The starting design is a 76-residue minibinder that lays one strand along the edge of its target's β-sheet and rests a helix on either side. The target is a putative pterin-4-alpha-carbinolamine dehydratase from Actinomycetes. All structures and binding outcomes described here are computed predictions, not measurements.

Target sequence: MRREVPGAAGGARLGDMSADADNARPDADDRTRLTEEQIAEGLVDLPGWAFSEGSLTYTAVCETPQAAINLVAAIGQAANSQDHHPDLLWSYDEVTLDLRSHDVDGVTRRDLKLARSVSALSGEFDATPLGMD

Starting binder sequence: PPRPRLLLVVEPISPADAERLRRRQLARAGLTPGEEAGLRAALAAWASSPERMPVLEPVTDEEARNAVELIRARRR

Predicted complex (target, then binder):
């Protein structure tokens, strides 16, 4: 009794969450191998990322080696949260990533999701993408 | 000393084995004390389960000349 939600005792949709797109649309396709066109579309707003030889690649240039190390830590937390991990090389003030999904030997929406998180983190750490190398 | 470069991979090894490898690699990487402390903290952030532990592999300047190629070569 004491747990009743005030004013919403049932409010409209009581369910623990809306049946809207938020959770209800894990398209099952997030592990499906994407075409090059789909990958290019996914990379339109991710400057510095490139697709080649079945993976996405990116290099962040940081202001100092310590900033690069901090970026590596933040990337690890994002990778753990998404249960999807990049291969990573740390070289002084640079961090290079290679993303792909081993189970399909290619790129999936999980790879694009992690790439987007990495781009956001790079911006938060004032890192600059190395460009299209 | 050569500038340190480390390839980070996540391996299905035990936390104890991962720590032993990590300790060995960090000791040989030529890091400043600050870099070593920071990298240890970063690797702790990568550790999320006992089945997927971060491991370091040192690389030479020559091997790292093309970072993407190195990463791909070590994956195979």
């Amino acid at each position: 009794m004491r747990r009743e939600v005030p004013g919403a005792a049932g409010g409209a949709r009581l369910g623990d969450m809306s049946a809207d797109a938020d959770n209800a649309r894990p398209d099952a396709d997030d592990r499906t191998r994407l075409t090059e066109e789909q990958i290019a579309e996914g990379l339109v707003d991710l400057p510095g990322w490139a697709f080649s030889e079945g993976s996405l690649t990116y290099t962040a240039v940081c202001e100092t080696p310590q900033a690069a190390i901090n970026l590596v830590a933040a990337i690890g937390q994002a990778a753990n949260s998404q249960d999807h991990h990049p291969d990573l090389l740390w070289s002084y003030d640079e961090v290079t990533l290679d993303l792909r999904s081993h189970d399909v030997d290619g790129v999936t929406r999980r790879d694009l999701k992690l790439a987007r998180s990495v781009s956001a983190l790079s911006g938060e750490f004032d890192a600059t993408p190395l460009g299209m190398d | 000393p050569p500038r340190p470069r480390l390839l980070l991979v996540v391996e299905p090894i035990s936390p104890a084995d991962a720590e032993r490898l990590r300790r060995r690699q960090l000791a040989r990487a030529g890091l400043t004390p600050g870099e070593e402390a920071g990298l240890r903290a970063a690797l702790a952030a990568w550790a999320s389960s006992p089945e997927r532990m971060p491991v370091l592999e040192p690389v030479t300047d020559e091997e790292a000349r093309n970072a993407v190629e190195l990463i791909r070569a070590r994956r195979r």

In the binder's first strand, Leu6 and Leu8 form backbone hydrogen bonds with target Trp90 and Leu88. From its second helix, Glu35, Leu39 and Ala42 meet target Ile69, Trp90 and Ala73, respectively, while binder Trp46 settles among target Val72, Ile75, Gly76, His85, Pro86 and Leu88. The binder's fourth helix lies across the sheet, where its Arg72 and the nearby Arg75 form salt bridges with acidic target residues. Each mutant is built on the incumbent, the best design so far, and is compared with it.

Against the target, Thr32→Ser/Ile71→Leu makes for an essentially unchanged binder in the prediction, so the starting design stays. Binder position 32 is in a loop and has no lasting target contact with either side chain. In the fourth helix, Leu71 keeps isoleucine's contacts with target Asp87, Thr96 and Asp98, and trades target Leu89 for Leu88 and Leu97. This surface seems to accept either shape of aliphatic side chain.

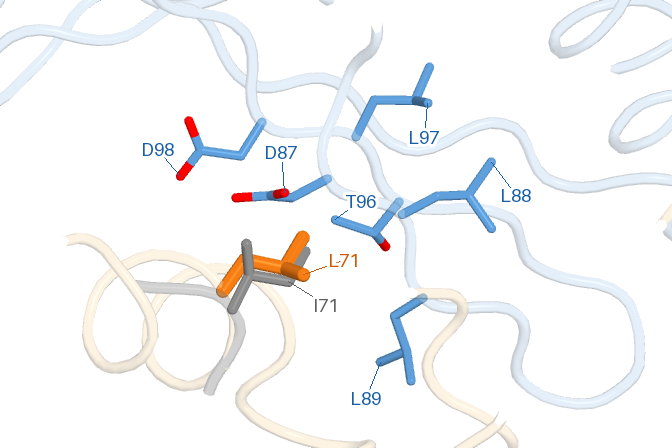
Ile71→Leu is shown with the old side chain in gray, the new one in orange, and target Asp87, Leu88, Leu89, Thr96, Leu97 and Asp98 in blue. Here and below, any dashes link polar atoms that lie close in one sampled model; only those that persist from model to model count as bonds in the text.

If the binder takes on Arg3→Phe/Trp46→Asp, its predicted engagement with the target is severely impaired. In the incumbent, Arg3 leans on target Tyr92, and Trp46 both fills its pocket and hydrogen-bonds to the backbone of target Val72. The mutant cannot be placed reliably. A short, charged aspartate is plausibly a poor occupant of that largely nonpolar pocket, though Arg3→Phe may contribute.

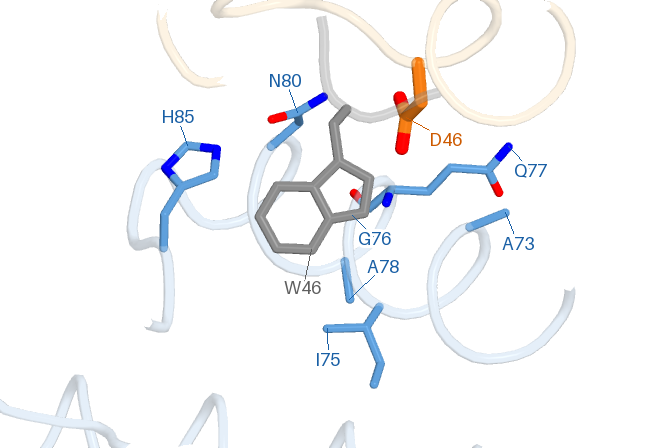
Trp46→Asp is laid onto the incumbent's pose, near target residues including Ile75, Gly76, Asn80 and His85.

The binder with Leu6→Val/Trp46→Gln is predicted to underperform the incumbent by a wide margin. No dependable complex emerges, so only the old contacts offer clues. Valine shortens the strand side chain that lay against target Trp90, and glutamine, although able to donate a hydrogen bond, lacks the broad ring that reached target Val72, Pro86 and Leu88.

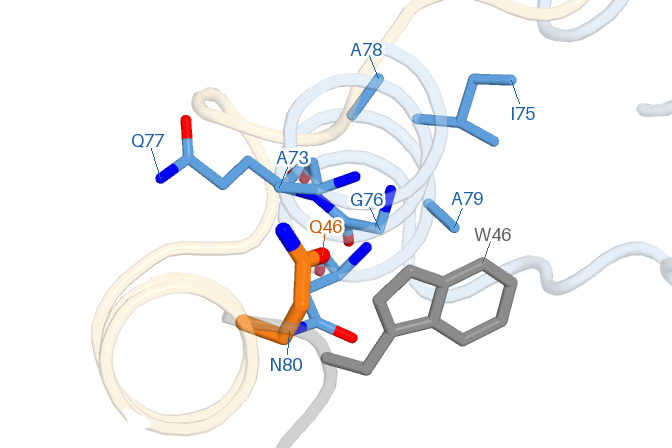
Trp46→Gln is overlaid on the incumbent's pose, beside target residues including Ala73, Ile75, Gly76 and Asn80.

Against the target, Ala47→Ile/Arg52→Glu is expected to make for a worse binder. Binder Ala47, in a loop, only grazes target Asn80, as Arg52 in the binder's second strand does target His85. Neither replacement holds a steady contact, and binder Arg5 loses touch with target Ser91. Reversing a charge near an acidic target could be costly, but such faint contacts do not settle the cause.

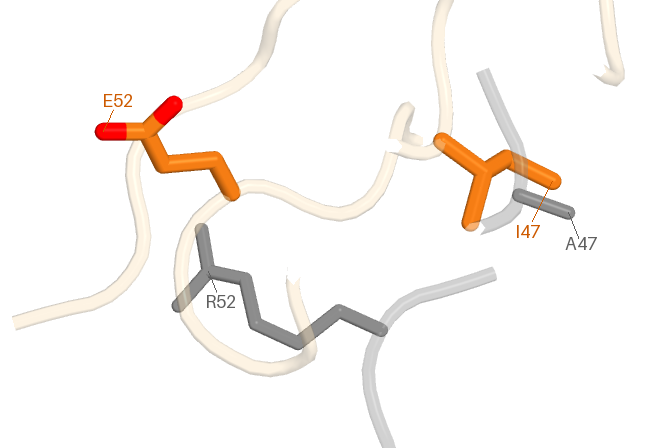
Ala47→Ile/Arg52→Glu is shown with the old binder laid onto the new pose and no target residue close enough to draw.

If the binder takes on Leu8→Ile/Val68→Pro, its engagement is predicted to be greatly enhanced, and this mutant becomes the incumbent. Ile8 retains both backbone pairing and packing with target Leu88, and Pro68, in the fourth helix, meets target Thr57 as valine did. Elsewhere, binder Val9, Val59 and Arg72 gain packing against target Asp87, Leu89 and Glu53, respectively, while the fourth helix gives up some other contacts. β-branched isoleucine suits a strand, and proline may alter how the helix sits, but neither substitution can be credited alone.

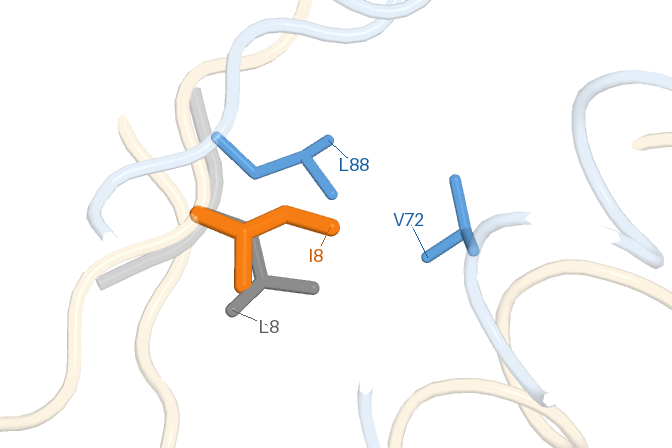
Leu8→Ile is shown beside target Val72 and Leu88.

The binder with Leu6→Asp/Leu31→Tyr falls far short of the new incumbent in predicted binding. Asp6 keeps the backbone bond to target Trp90, and Tyr31 touches that same residue from its loop, as leucine did. Binder Val9, however, leaves target Asp87. These small changes hardly explain so large a drop; aspartate's poor fit to strands and its charge beside an aromatic ring are possible reasons.

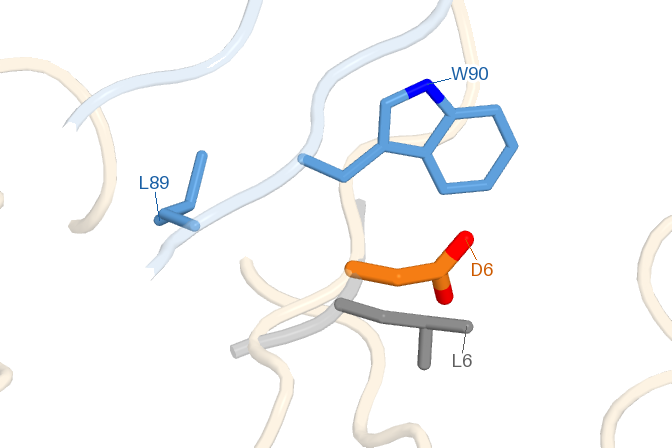
Leu6→Asp is shown beside target Leu89 and Trp90.

Against the target, Pro4→Arg/Leu7→Pro makes for a far worse binder as modelled, with no trustworthy placement. In the incumbent, Pro4 rests on target Trp90 just ahead of the strand, and Leu7 lies against target Leu89. Proline has no backbone NH and little freedom to rotate, so putting it between the strand's paired residues probably distorts the pairing.

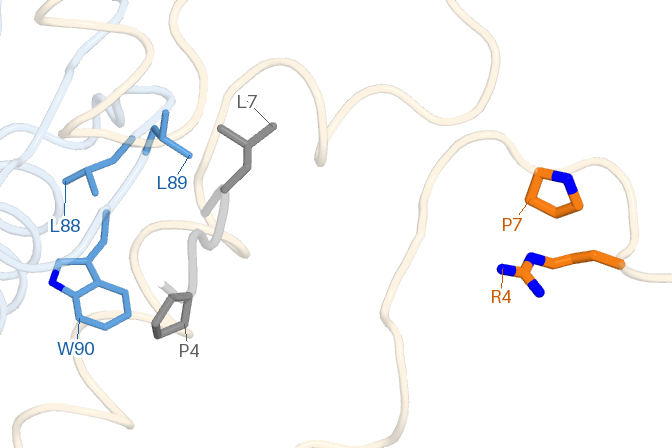
Pro4→Arg/Leu7→Pro is laid onto the incumbent's pose, with target Leu88, Leu89 and Trp90.

If the binder takes on Leu6→Tyr/Ile8→Leu, its engagement is expected to be sharply impaired. Both backbone pairings survive, and Tyr6 adds packing against target Trp90. Yet binder Pro4, Val9 and Val10 lose their respective contacts with target Trp90, Asp87 and His85. The bulkier ring, the return to leucine at position 8, or both may unseat the ends of the strand.

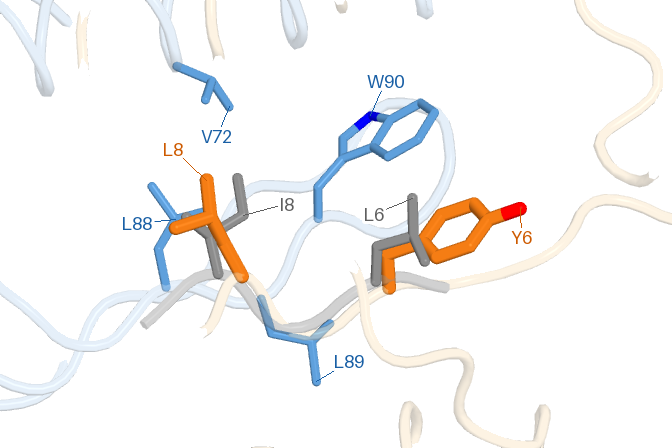
Leu6→Tyr/Ile8→Leu is shown with target Val72, Leu88, Leu89 and Trp90.

The binder with Arg5→Leu/Ala47→Tyr is computed to trail the incumbent badly. Tyr47 merely brushes target Asn80, like the alanine before it. Binder position 5, however, moves from target Ser91 to Trp90 and takes over the backbone bond held by binder Leu6, while binder Leu7 now pairs with target Leu88. The strand appears to have slipped by one residue, into a register that may suit the rest of the binder less well.

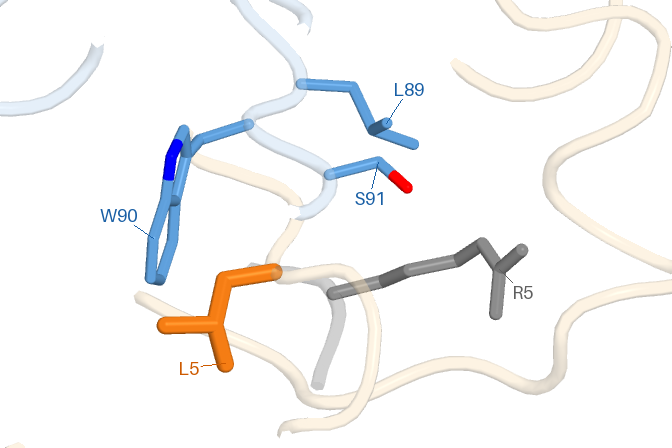
Arg5→Leu is shown next to target Leu89, Trp90 and Ser91.

Against the target, Gly38→Phe/Leu39→Val makes for a binder of about the same predicted strength, and the incumbent stays. In the second helix, Phe38 reaches target Gln66, which glycine scarcely touched, while the shorter Val39 keeps target Trp90 but loses Ile69. Binder Ala42 picks up that Ile69 contact. Gains and losses here and elsewhere seem to balance.

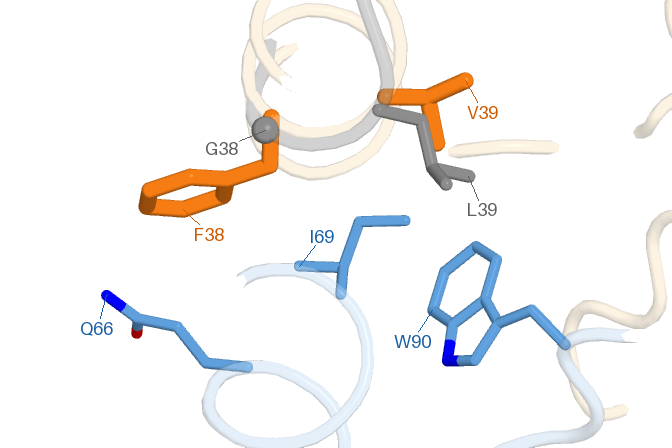
Gly38→Phe/Leu39→Val is shown with target Gln66, Ile69 and Trp90.

If the binder takes on Ile8→Asn/Glu35→Arg, its modelled engagement is heavily impaired, and its position becomes uncertain. Asparagine puts a polar group where isoleucine met target Leu88. In the second helix, arginine lengthens the side chain that lay against target Ile69 and Trp90 and reverses its charge. Either change could disturb this nonpolar surface.

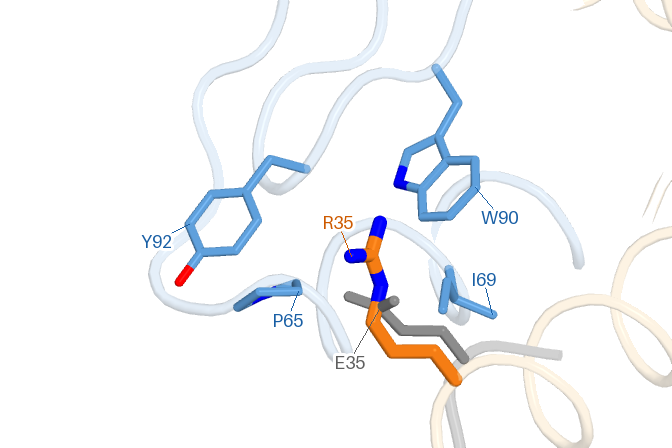
Glu35→Arg is shown near target Pro65, Ile69, Trp90 and Tyr92.

The binder with Leu7→Ile/Glu35→Arg is predicted to underperform the incumbent greatly, again without a reliable placement. Exchanging leucine for its isomer against target Leu89 looks mild, so suspicion falls on Glu35→Arg, which the previous mutant shares. That remains an inference, because the arginine has a partner substitution in both.

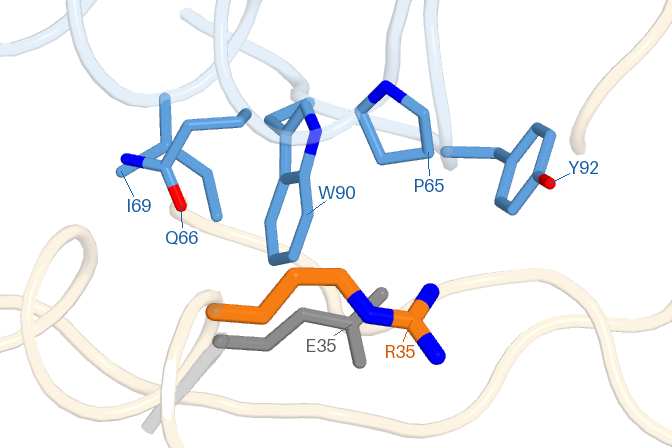
Glu35→Arg is shown among target Pro65, Gln66, Ile69, Trp90 and Tyr92.

Against the target, Pro12→Arg/Leu21→Asn is predicted to make for a better binder, which becomes the incumbent. Neither position, in the first strand and first helix respectively, holds a steady target contact before or after, so contacts do not explain the gain. Removing proline might relax the strand, or the added positive charge might complement the acidic target from a distance.

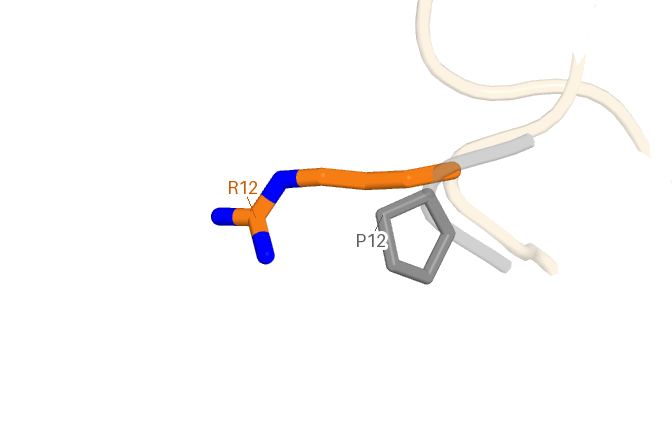
Pro12→Arg is shown with no target residue near enough to draw.

If the binder takes on Ala42→Phe/Ser48→His, its engagement is expected to be impaired. Where Ala42 touched only target Ala73, phenylalanine also reaches target Val72, Gly76 and Leu88, all neighbors of binder Trp46. That tryptophan loses its hydrogen bond to target Val72, suggesting that the rings compete for room. In the following loop, His48 gives up serine's faint contacts with target Asn80 and His85.

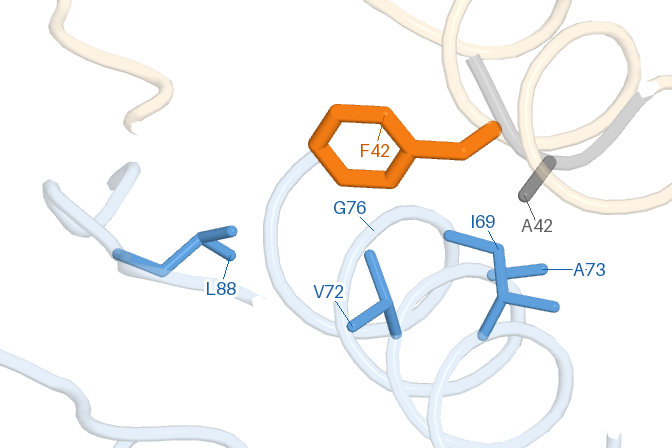
Ala42→Phe is shown with target Ile69, Val72, Ala73, Gly76 and Leu88.

The binder with Ala45→Ser/Trp46→His underperforms the incumbent in the prediction. Ser45 keeps the backbone hydrogen bond to target Asn80 but shifts from target Ala73 to Gly76. His46 preserves the hydrogen bond to target Val72, yet its smaller ring no longer reaches target Pro86 or Leu88. The hydrogen bond apparently cannot stand in for a filled pocket.

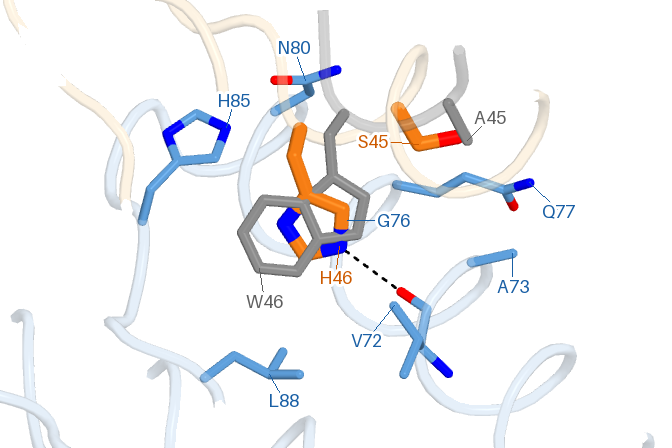
Ala45→Ser/Trp46→His is shown among target residues including Val72, Ala73, Gly76, Asn80 and Leu88.

Against the target, Ala45→Gly/Arg76→Leu leaves predicted binding about unchanged and is not carried forward. Gly45 loses the contact with target Ala73 but still bonds to target Asn80 through its backbone, and binder Trp46 gains a backbone hydrogen bond to target His85. The binder's terminal residue 76 has no stable contact either way. The alanine's methyl group seems dispensable here.

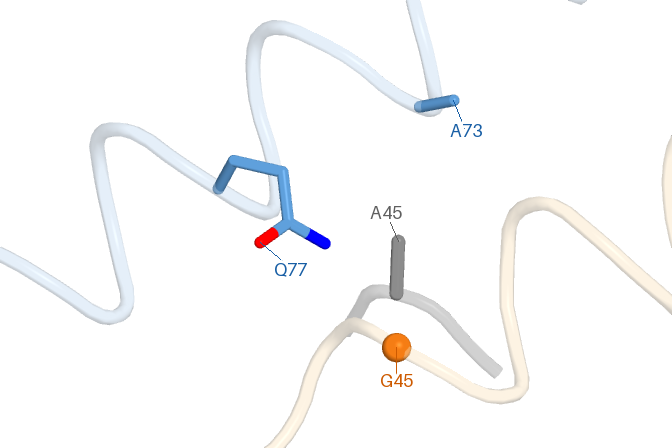
Ala45→Gly is shown beside target Ala73 and Gln77.

If the binder takes on Thr32→Asp/Trp46→Val, its computed engagement is strongly impaired. Loop position 32 still makes no lasting contact. Val46 touches only target Gly76, giving up the hydrogen bond and the packing with target Val72, Pro86 and Leu88, and binder Leu39 loses target Ile69. A largely vacated pocket is the likeliest explanation, although the added negative charge may also matter.

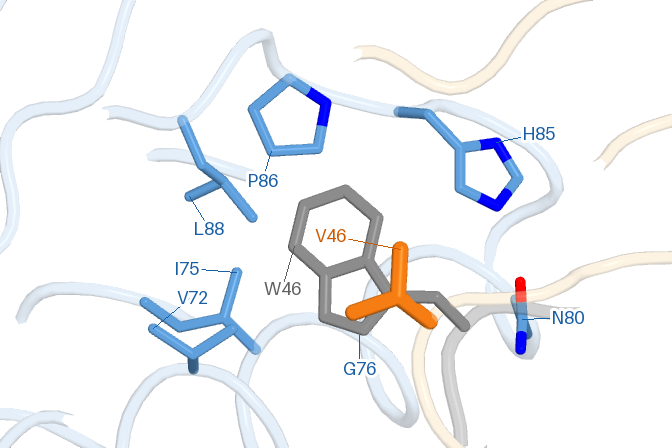
Trp46→Val is shown with target Val72, Ile75, Gly76, Asn80, His85, Pro86 and Leu88.

The binder with Pro4→Arg/Leu7→Pro, now built on the design carrying Arg12 and Asn21, is predicted to fall far below the incumbent. As before, no credible complex results. In this incumbent, Pro4 touches target Trp90 and Tyr92 and pairs with the latter's backbone, while binder Leu7 meets target Leu88 and Leu89. Moving proline from the loop into the strand plausibly disrupts this whole stretch.

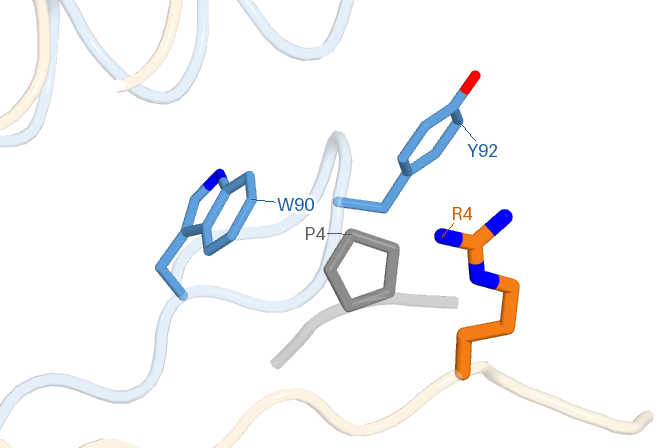
Pro4→Arg is laid onto the incumbent's pose, beside target Trp90 and Tyr92.

Against the target, Gly38→Ser/Trp46→Met is expected to make for a worse binder. Ser38 adds hydrogen bonds to target Gln66 and Asn70 and rests against target Ile69. Met46 reaches target Gly76 and Leu88 but loses target Pro86 and Val72, including the hydrogen bond. A flexible nonpolar chain seems to replace the indole only in part, and the new polar contacts apparently do not cover the difference.

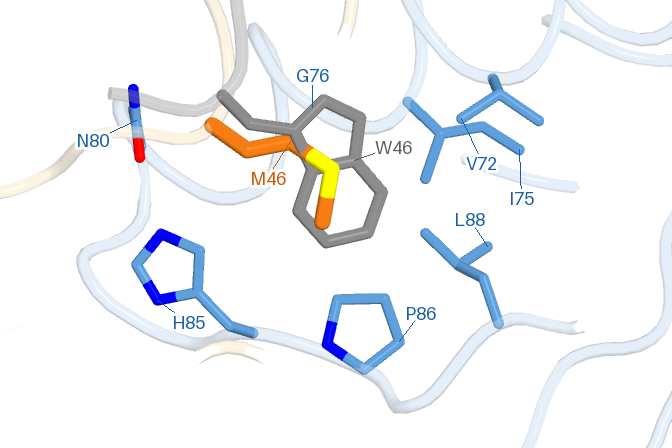
Trp46→Met is shown among target Val72, Ile75, Gly76, Asn80, His85, Pro86 and Leu88.

The best design overall carries Leu8→Ile/Pro12→Arg/Leu21→Asn/Val68→Pro. Its interface is modelled with confidence, and it is predicted to bind far better than the starting design.

Final binder sequence: PPRPRLLIVVERISPADAERNRRRQLARAGLTPGEEAGLRAALAAWASSPERMPVLEPVTDEEARNAPELIRARRR

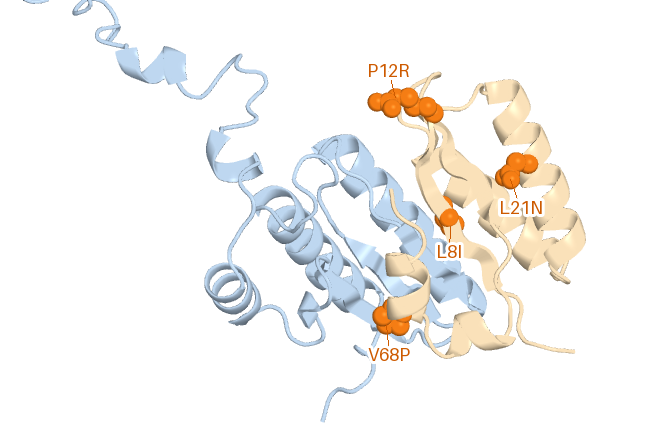
The whole final complex is shown with the target in pale blue, the binder in pale orange, and the side chains that differ from the start as orange spheres.

For this target, the predictions favor a binder strand held in register along the sheet edge, with binder Pro4, Leu6 and Ile8 pairing with the backbones of target Tyr92, Trp90 and Leu88. Medium-sized aliphatic side chains suit binder positions 6 to 8, with Arg5 ahead of them. The predictions also favor tryptophan at binder position 46, where one side chain spans target Val72, Gly76, Pro86 and Leu88 and donates a hydrogen bond. Every mutant replacing it fares worse, and a small neighbor at position 42 appears to leave it room.

Around these anchors, the favored binder keeps Glu35 against target Ile69 and an aliphatic residue at position 39 against target Trp90, while its Arg3 and Arg52 form salt bridges with target Asp93 and Asp83. Ile8 with Pro68, and Arg12 with Asn21, are supported as pairs. There is some latitude at binder positions 38, 39, 45, 71 and 76. Although paired substitutions leave individual blame uncertain, the predictions argue against proline or polar residues at binder positions 6 to 8, leucine at 5, bulky rings at 6 or 42, charge reversal at 35 or 52, and anything smaller than tryptophan at 46.